# Editing a minibinder against an RloB-like protein

The target is an RloB-like protein from Veillonella atypica, possibly a single domain of it.

Target sequence: MSEAERNGHRRSRDARVDRCNLRLGNYLIITDAKKTEKLYMQGLKESLPKSVRDQLQIKVVTDISTDKLVEEACSLRSKSSVYCDTWIVFDRDLVPNFDKIIKDAESNEIHVAWSNPCIEMWFLAYFNKTPNIPDSTTCIRKFKNLCRSKMNKYEYHKEDEAIYKKLIQYGDEVQAIKCAKARYKSLQNISRKCSEMVGGTTLYQLVEDIKSKDLS

Its site includes a loop bearing Leu22 and Leu24, a patch around Tyr83, Asp85, Glu109 and His111, and the C-terminal stretch from Asp209 to Ser216. The binder, 90 residues long, meets it mainly with its first two helices.

Starting binder: MHPIIRYYARRLRRILREHTRFDEAQDVIELRRVIRQLIMNADIYSRQRGNPRVIRRLDDLERRLERAGRDSDALRRTAEELIRVAERHM

This is the structural model for those sequences.
């Protein structure tokens, strides 16, 4: 076994590289959620210009037990014939060992897109809000109220196939990235653990990465 | 230069310009990730054009990346040579 194979990363599979295309991105995204994150990511990909979208691969694997996210990410990455940019996406919510999971992912060069308390904190950033709400139920209610007041009386539910389109229609994604980035940096200055960073999210990093892709 | 390789070379150059050192773990992870993405695309490009000298150079750069770990100076030197290889050959 080569040294590269023992490290859990294979350099290009030499015998198969001749059939591969260059890519602006080959994303492998693992989540413990059933639908919300996948539907969001589908909308994001569809929003990209066709020339960029055609050069991106985004695979979302859902419904993976939270305590198995890193293990599954490593397993799936090791089976790929080309390098995969590997992310896990999950919420702070009530996850035991939240901070350990993040450190384990980082030790394996897996990026983490977490939201505290939940993904709706990231959705609120589209409207320049990152409130200090530690409870997921309360955060979701806050977002539901915002949808009714600012998104043409939209009744938010977690399995909305058009969630991304609505966020960009009524909110501001550039502002969301700036807002979430500033909030995260501020929280880093006063917290040592991601589990303590209420109102924080690193999902903006994944979104920013995908949206930065361009062929000019 | 091939548009995808140009994208990653520009991104890598930006990262190097924005950081004197790579003190935070996330900055190291990001730098290593972008190096890997450029190496992968450069390797695909070079194999499709049948350029074995460049392929061998990219193999060496990948090994240097693995040995570099979190060493800021080694990572910077690897990234800089990778950019030069891309600019010259792709």
């Amino acid at each position: 076994m080569s040294e590269a194979e023992r490290n859990g990363h294979r350099r290009s599979r030499d015998a198969r590289v001749d059939r591969c295309n260059l890519r602006l991105g080959n994303y492998l995204i693992i989540t413990d959620a059933k639908k919300t994150e996948k539907l969001y990511m589908q909308g994001l990909k569809e929003s990209l210009p066709k020339s960029v979208r055609d050069q991106l691969q985004i695979k979302v694997v859902t419904d993976i037990s939270t305590d198995k996210l890193v293990e599954e990410a490593c397993s799936l990455r090791s089976k790929s014939s080309v390098y995969c940019d590997t992310w896990i996406v999950f919420d702070r919510d009530l996850v035991p060992n939240f901070d350990k999971i993040i450190k384990d992912a980082e030790s394996n060069e897996i990026h983490v897109a977490w939201s505290n308390p939940c993904i709706e904190m990231w959705f609120l950033a589209y409207f320049n809000k990152t409130p200090n709400i530690p409870d997921s139920t309360t955060c979701i209610r806050k977002f539901k109220n915002l949808c009714r007041s600012k998104m043409n009386k939209y009744e938010y539910h977690k399995e909305d196939e058009a969630i991304y389109k609505k966020l960009i229609q009524y909110g501001d994604e550039v502002q969301a990235i700036k807002c979430a980035k500033a909030r995260y940096k501020s929280l880093q200055n006063i917290s040592r653990k991601c589990s303590e960073m209420v109102g924080g999210t690193t999902l903006y990093q994944l979104v920013e990465d995908i949206k930065s892709k361009d062929l000019s | 230069m091939h548009p995808i390789i140009r994208y990653y070379a520009r991104r890598l150059r930006r990262i190097l310009r924005e950081h004197t050192r790579f003190d935070e773990a996330q900055d190291v992870i990001e730098l290593r990730r972008v190096i890997r993405q450029l190496i992968m695309n450069a390797d695909i490009y070079s194999r499709q054009r049948g350029n074995p000298r460049v392929i061998r150079r990219l193999d060496d750069l990948e090994r240097r990346l693995e040995r570099a770990g979190r060493d800021s100076d080694a990572l910077r030197r690897t990234a800089e040579e990778l950019i030069r290889v891309a600019e010259r050959h792709m």

All structures and outcomes here are computed predictions, not measurements. Each trial edits the baseline, the best design so far, and is compared with it.

## Trial 1: R32K

Binder Arg32, in helix 2, forms a salt bridge with target Glu109. What happens with lysine?

Result: The design ranks about level. Lys32 keeps the bridge, so either positive side chain seems to serve.

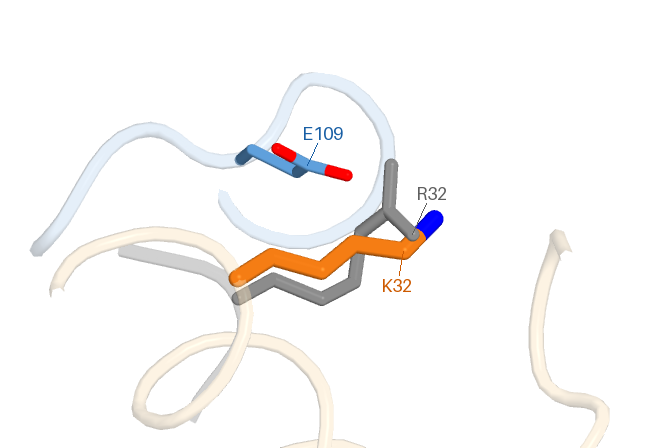
R32K beside target Glu109, with the old side chain gray, the new one orange and target residues blue. These views use one predicted model apiece and draw its polar contacts as dashes; the text follows the consensus of the predictions, so the two can differ.

## Trial 2: I4W

In helix 1, binder Ile4 nestles against target Leu22, Arg23, Leu24 and Gln55. How does tryptophan fare here?

Result: It ranks far lower. The binder adopts a different pose, with Trp4 against target Glu106, Glu109, Ile110 and His111. The ring is probably too bulky for the original spot.

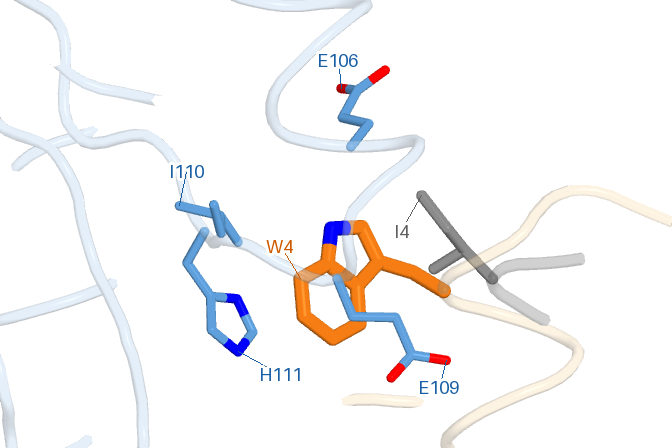
I4W near target Glu106, Glu109, Ile110 and His111, with the old binder laid onto the new pose.

## Trial 3: E62N

Binder Glu62, in helix 3, has no steady target contact. What does neutral asparagine do?

Result: The ranking hardly moves. Asn62 only grazes target Arg10, apparently too little to matter.

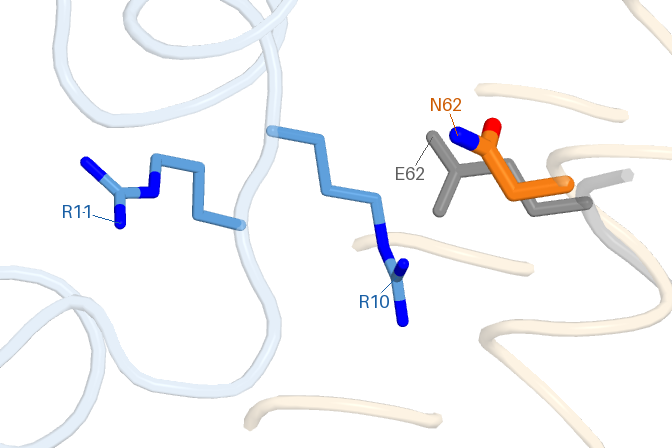
E62N with target Arg10 and Arg11.

## Trial 4: I4T

What if binder Ile4, which rests on target Leu22, Arg23, Leu24 and Gln55, becomes the smaller, polar threonine?

Result: This design ranks far lower. Thr4 still touches both leucines and hydrogen-bonds to Gln55, but contact with Arg23 goes, as do hydrogen bonds elsewhere to target Asp85, His111 and Ser216. Together with the tryptophan trial, this suggests a need for a medium-sized hydrophobic side chain.

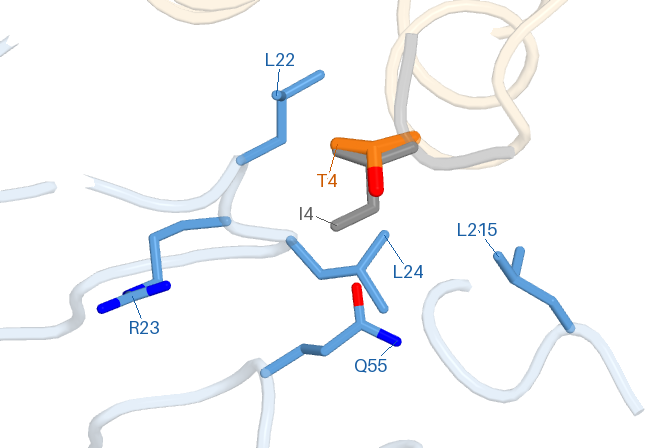
I4T among target Leu22, Arg23, Leu24, Gln55 and Leu215.

## Trial 5: Y7F

Binder Tyr7, in helix 1, lies against target Leu24, Ser212 and Lys213 and hydrogen-bonds to Ser212. What follows from removing its hydroxyl?

Result: The edit ranks lower. The pose changes, putting Phe7 against target Tyr83, Glu109 and His111. The hydroxyl's hydrogen bond may help hold helix 1 in place.

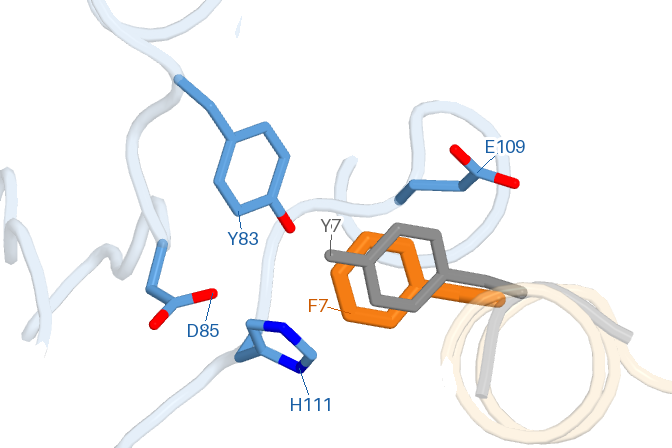
Y7F near target Tyr83, Asp85, Glu109 and His111, with the old binder laid onto the new pose.

## Trial 6: R63Q

Binder Arg63, in helix 3, makes no lasting contact with the target. How does glutamine compare?

Result: The two rank about equally. Gln63 just brushes target Arg10, so the position seems peripheral.

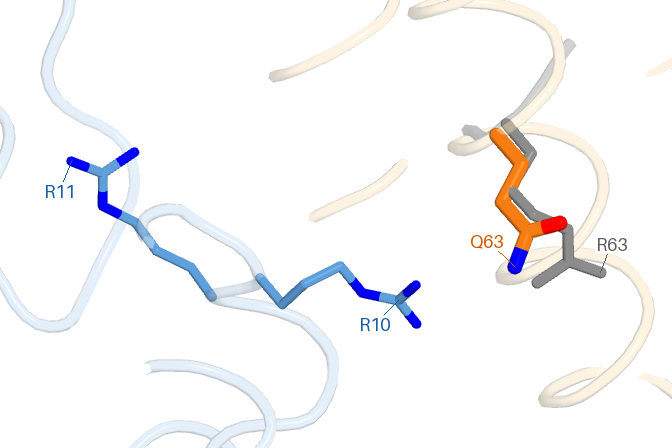
R63Q with target Arg10 and Arg11.

## Trial 7: E66R

Binder Glu66, also in helix 3, grazes target Asn7. What does reversing its charge do?

Result: The ranking is essentially unchanged. Arg66 finds no steady partner, which probably explains why its charge matters little.

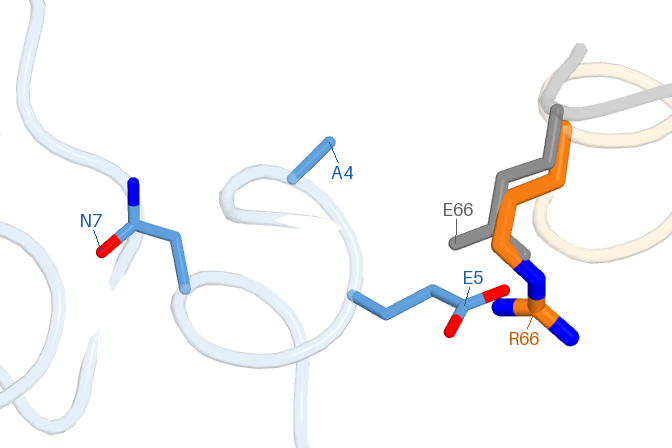
E66R with target Ala4, Glu5 and Asn7.

## Trial 8: R33N

Binder Arg33, in helix 2, forms salt bridges with target Asp85 and Asp209 and a hydrogen bond with His111. How does the shorter, neutral asparagine fare?

Result: It ranks higher, and R33N enters the baseline. Asn33 hydrogen-bonds to target Tyr83 and Asp85 and sits against both, as well as His111. Elsewhere, binder Glu30 no longer lies close to the like charge of target Asp209. A compact polar group may fit this patch better, even without salt bridges.

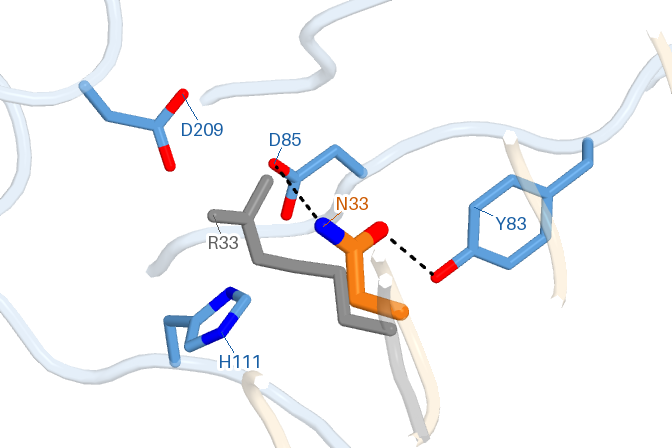
R33N among target Tyr83, Asp85, His111 and Asp209.

## Trial 9: R47V

In the new baseline, binder Arg47 of helix 2 hydrogen-bonds to the backbone of target Arg11. What happens with valine?

Result: The design holds about the same rank. Val47 leans on target Val17, and binder Asp43 gains a salt bridge with target Arg13. Gains and losses may cancel.

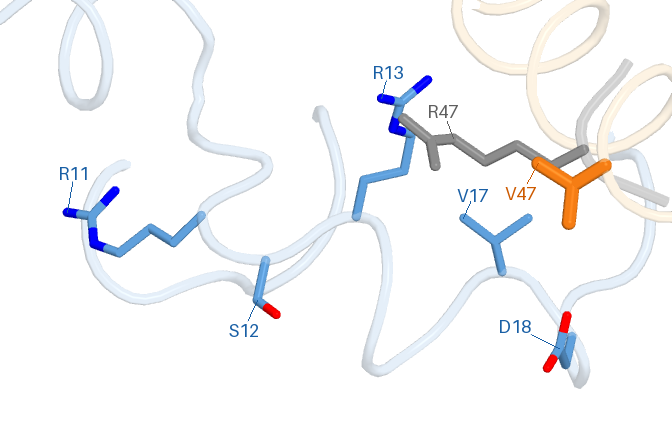
R47V with target Arg11, Ser12, Arg13, Val17 and Asp18.

## Trial 10: E30T

Binder Glu30, in helix 2, only skims target His111. What does threonine change?

Result: The design ranks higher, so E30T joins R33N in the baseline. Thr30 touches His111 just as lightly, so its own contacts do not explain the gain. Elsewhere, binder Gln26 now hydrogen-bonds to His111, binder Pro3 meets target Leu215, and binder Arg10 regains a hydrogen bond to the backbone of target Ser216, while some other contacts fade. Removing a negative charge facing an acidic region may help.

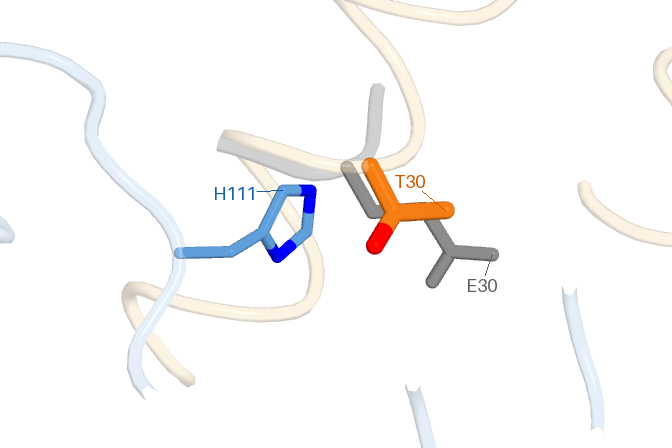
E30T beside target His111.

## Trial 11: E62Q

Binder Glu62 now forms a salt bridge with target Arg13. What if it becomes glutamine?

Result: There is no clear change in rank. Gln62 has no steady contact, suggesting that the bridge contributes little.

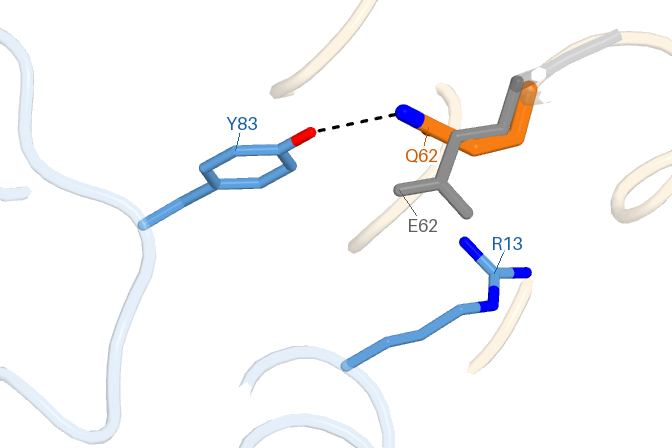
E62Q with target Arg13 and Tyr83.

## Trial 12: E24H

Binder Glu24, in the loop before helix 2, lightly touches target Gln188. How does histidine compare?

Result: It ranks alongside the baseline. His24 makes the same glancing contact, probably too slight to favor either residue.

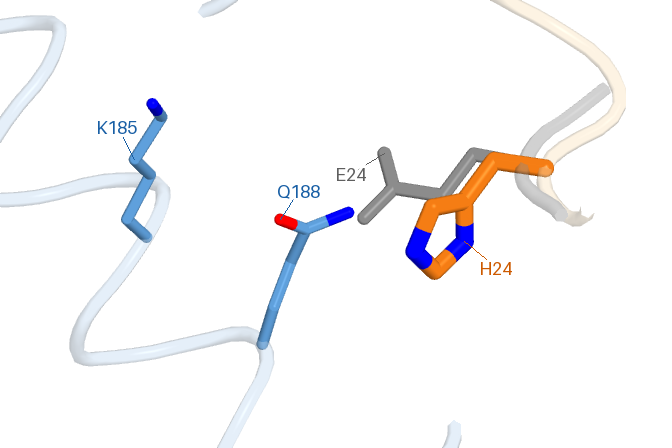
E24H with target Lys185 and Gln188.

## Trial 13: R36Y

Binder Arg36, in helix 2, rests on target Tyr83 and forms a salt bridge with Glu109. What does tyrosine do here?

Result: The rank stays much the same. Tyr36 keeps the Tyr83 contact without the bridge, so covering that ring may matter more than charge.

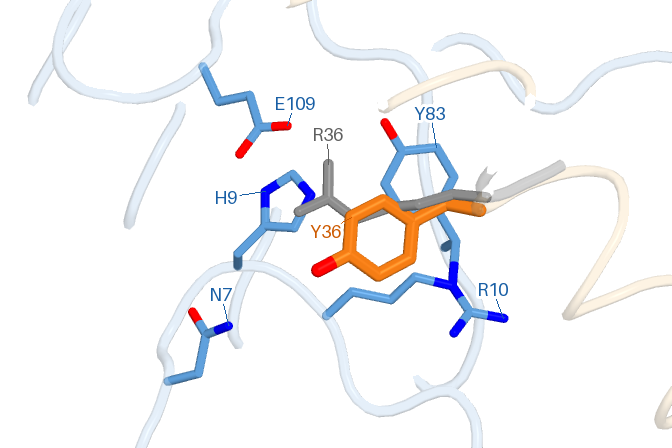
R36Y with target Tyr83, Glu109 and nearby Asn7, His9 and Arg10.

## Trial 14: Q48Y

Binder Gln48, late in helix 2, hydrogen-bonds to the backbone of target Cys20. How does tyrosine fare?

Result: It ranks roughly even. Tyr48 makes no lasting contact, so that hydrogen bond appears dispensable.

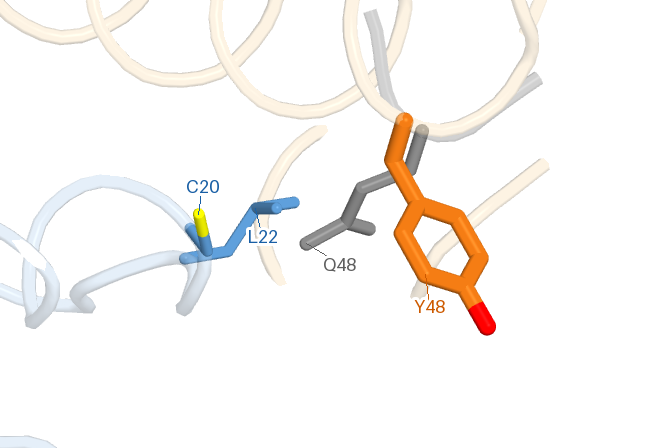
Q48Y with target Cys20 and Leu22.

## Trial 15: N33R

Binder Asn33 hydrogen-bonds to target Tyr83 and Asp85. What happens if arginine returns, now with Thr30 nearby?

Result: The design ranks lower, and Asn33 stays. Arg33 restores its salt bridges to target Asp85 and Asp209 and its hydrogen bond to His111, but loses the bond to Tyr83 and nears the positive Lys213. Asparagine leads with either residue at position 30, which supports the idea that compact hydrogen bonding suits this patch.

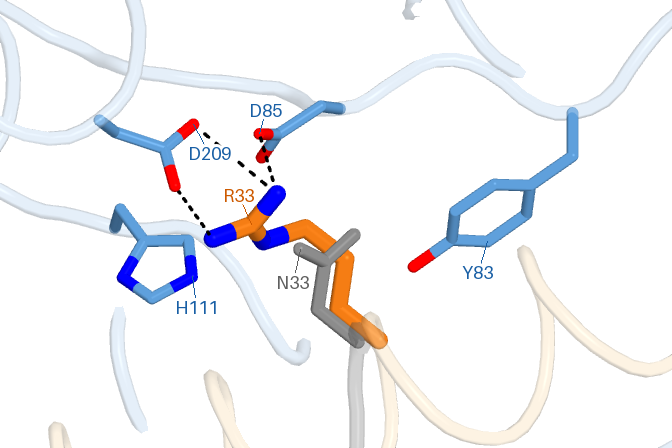
N33R among target Tyr83, Asp85, His111 and Asp209.

## Trial 16: I55T

Binder Ile55, in helix 3, has no steady target contact. What does threonine do?

Result: The ranking barely shifts. Thr55 also stays clear of the target, the likely reason it makes so little difference.

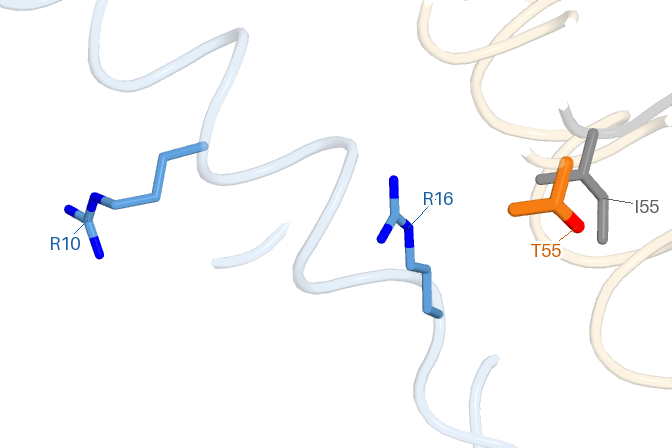
I55T with target Arg10 and Arg16.

## The final design

The best design carries R33N + E30T. It ranks far higher than the start, and its interface is predicted with confidence.

Final binder: MHPIIRYYARRLRRILREHTRFDEAQDVITLRNVIRQLIMNADIYSRQRGNPRVIRRLDDLERRLERAGRDSDALRRTAEELIRVAERHM

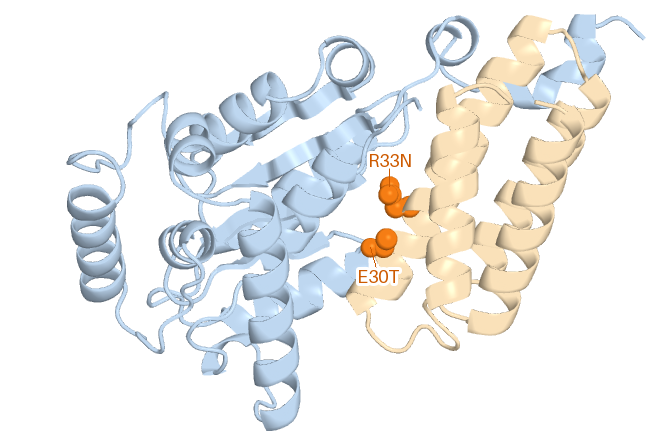
The final complex, with the target pale blue, the binder pale orange and the side chains that differ from the start as orange spheres.

## What this target wants

On binder helix 1, the predictions favor a medium-sized hydrophobic residue at position 4, against target Leu22 and Leu24, and tyrosine at position 7, hydrogen-bonding to target Ser212. Binder Ile5, Tyr8, Asn41, Ile44 and Tyr45 also engage the leucine loop, though they are untested.

On helix 2, the predictions favor asparagine at position 33, bonding to target Tyr83 and Asp85, and threonine over glutamate at position 30. Position 32 accepts arginine or lysine opposite target Glu109, and position 36 accepts arginine or tyrosine against Tyr83. Positions 24, 47 and 48 and the tested sites on helix 3 tolerate the edits tried.

The predictions argue against a bulky or small polar residue at position 4, removing the Tyr7 hydroxyl, and arginine at position 33, however attractive its salt bridges look.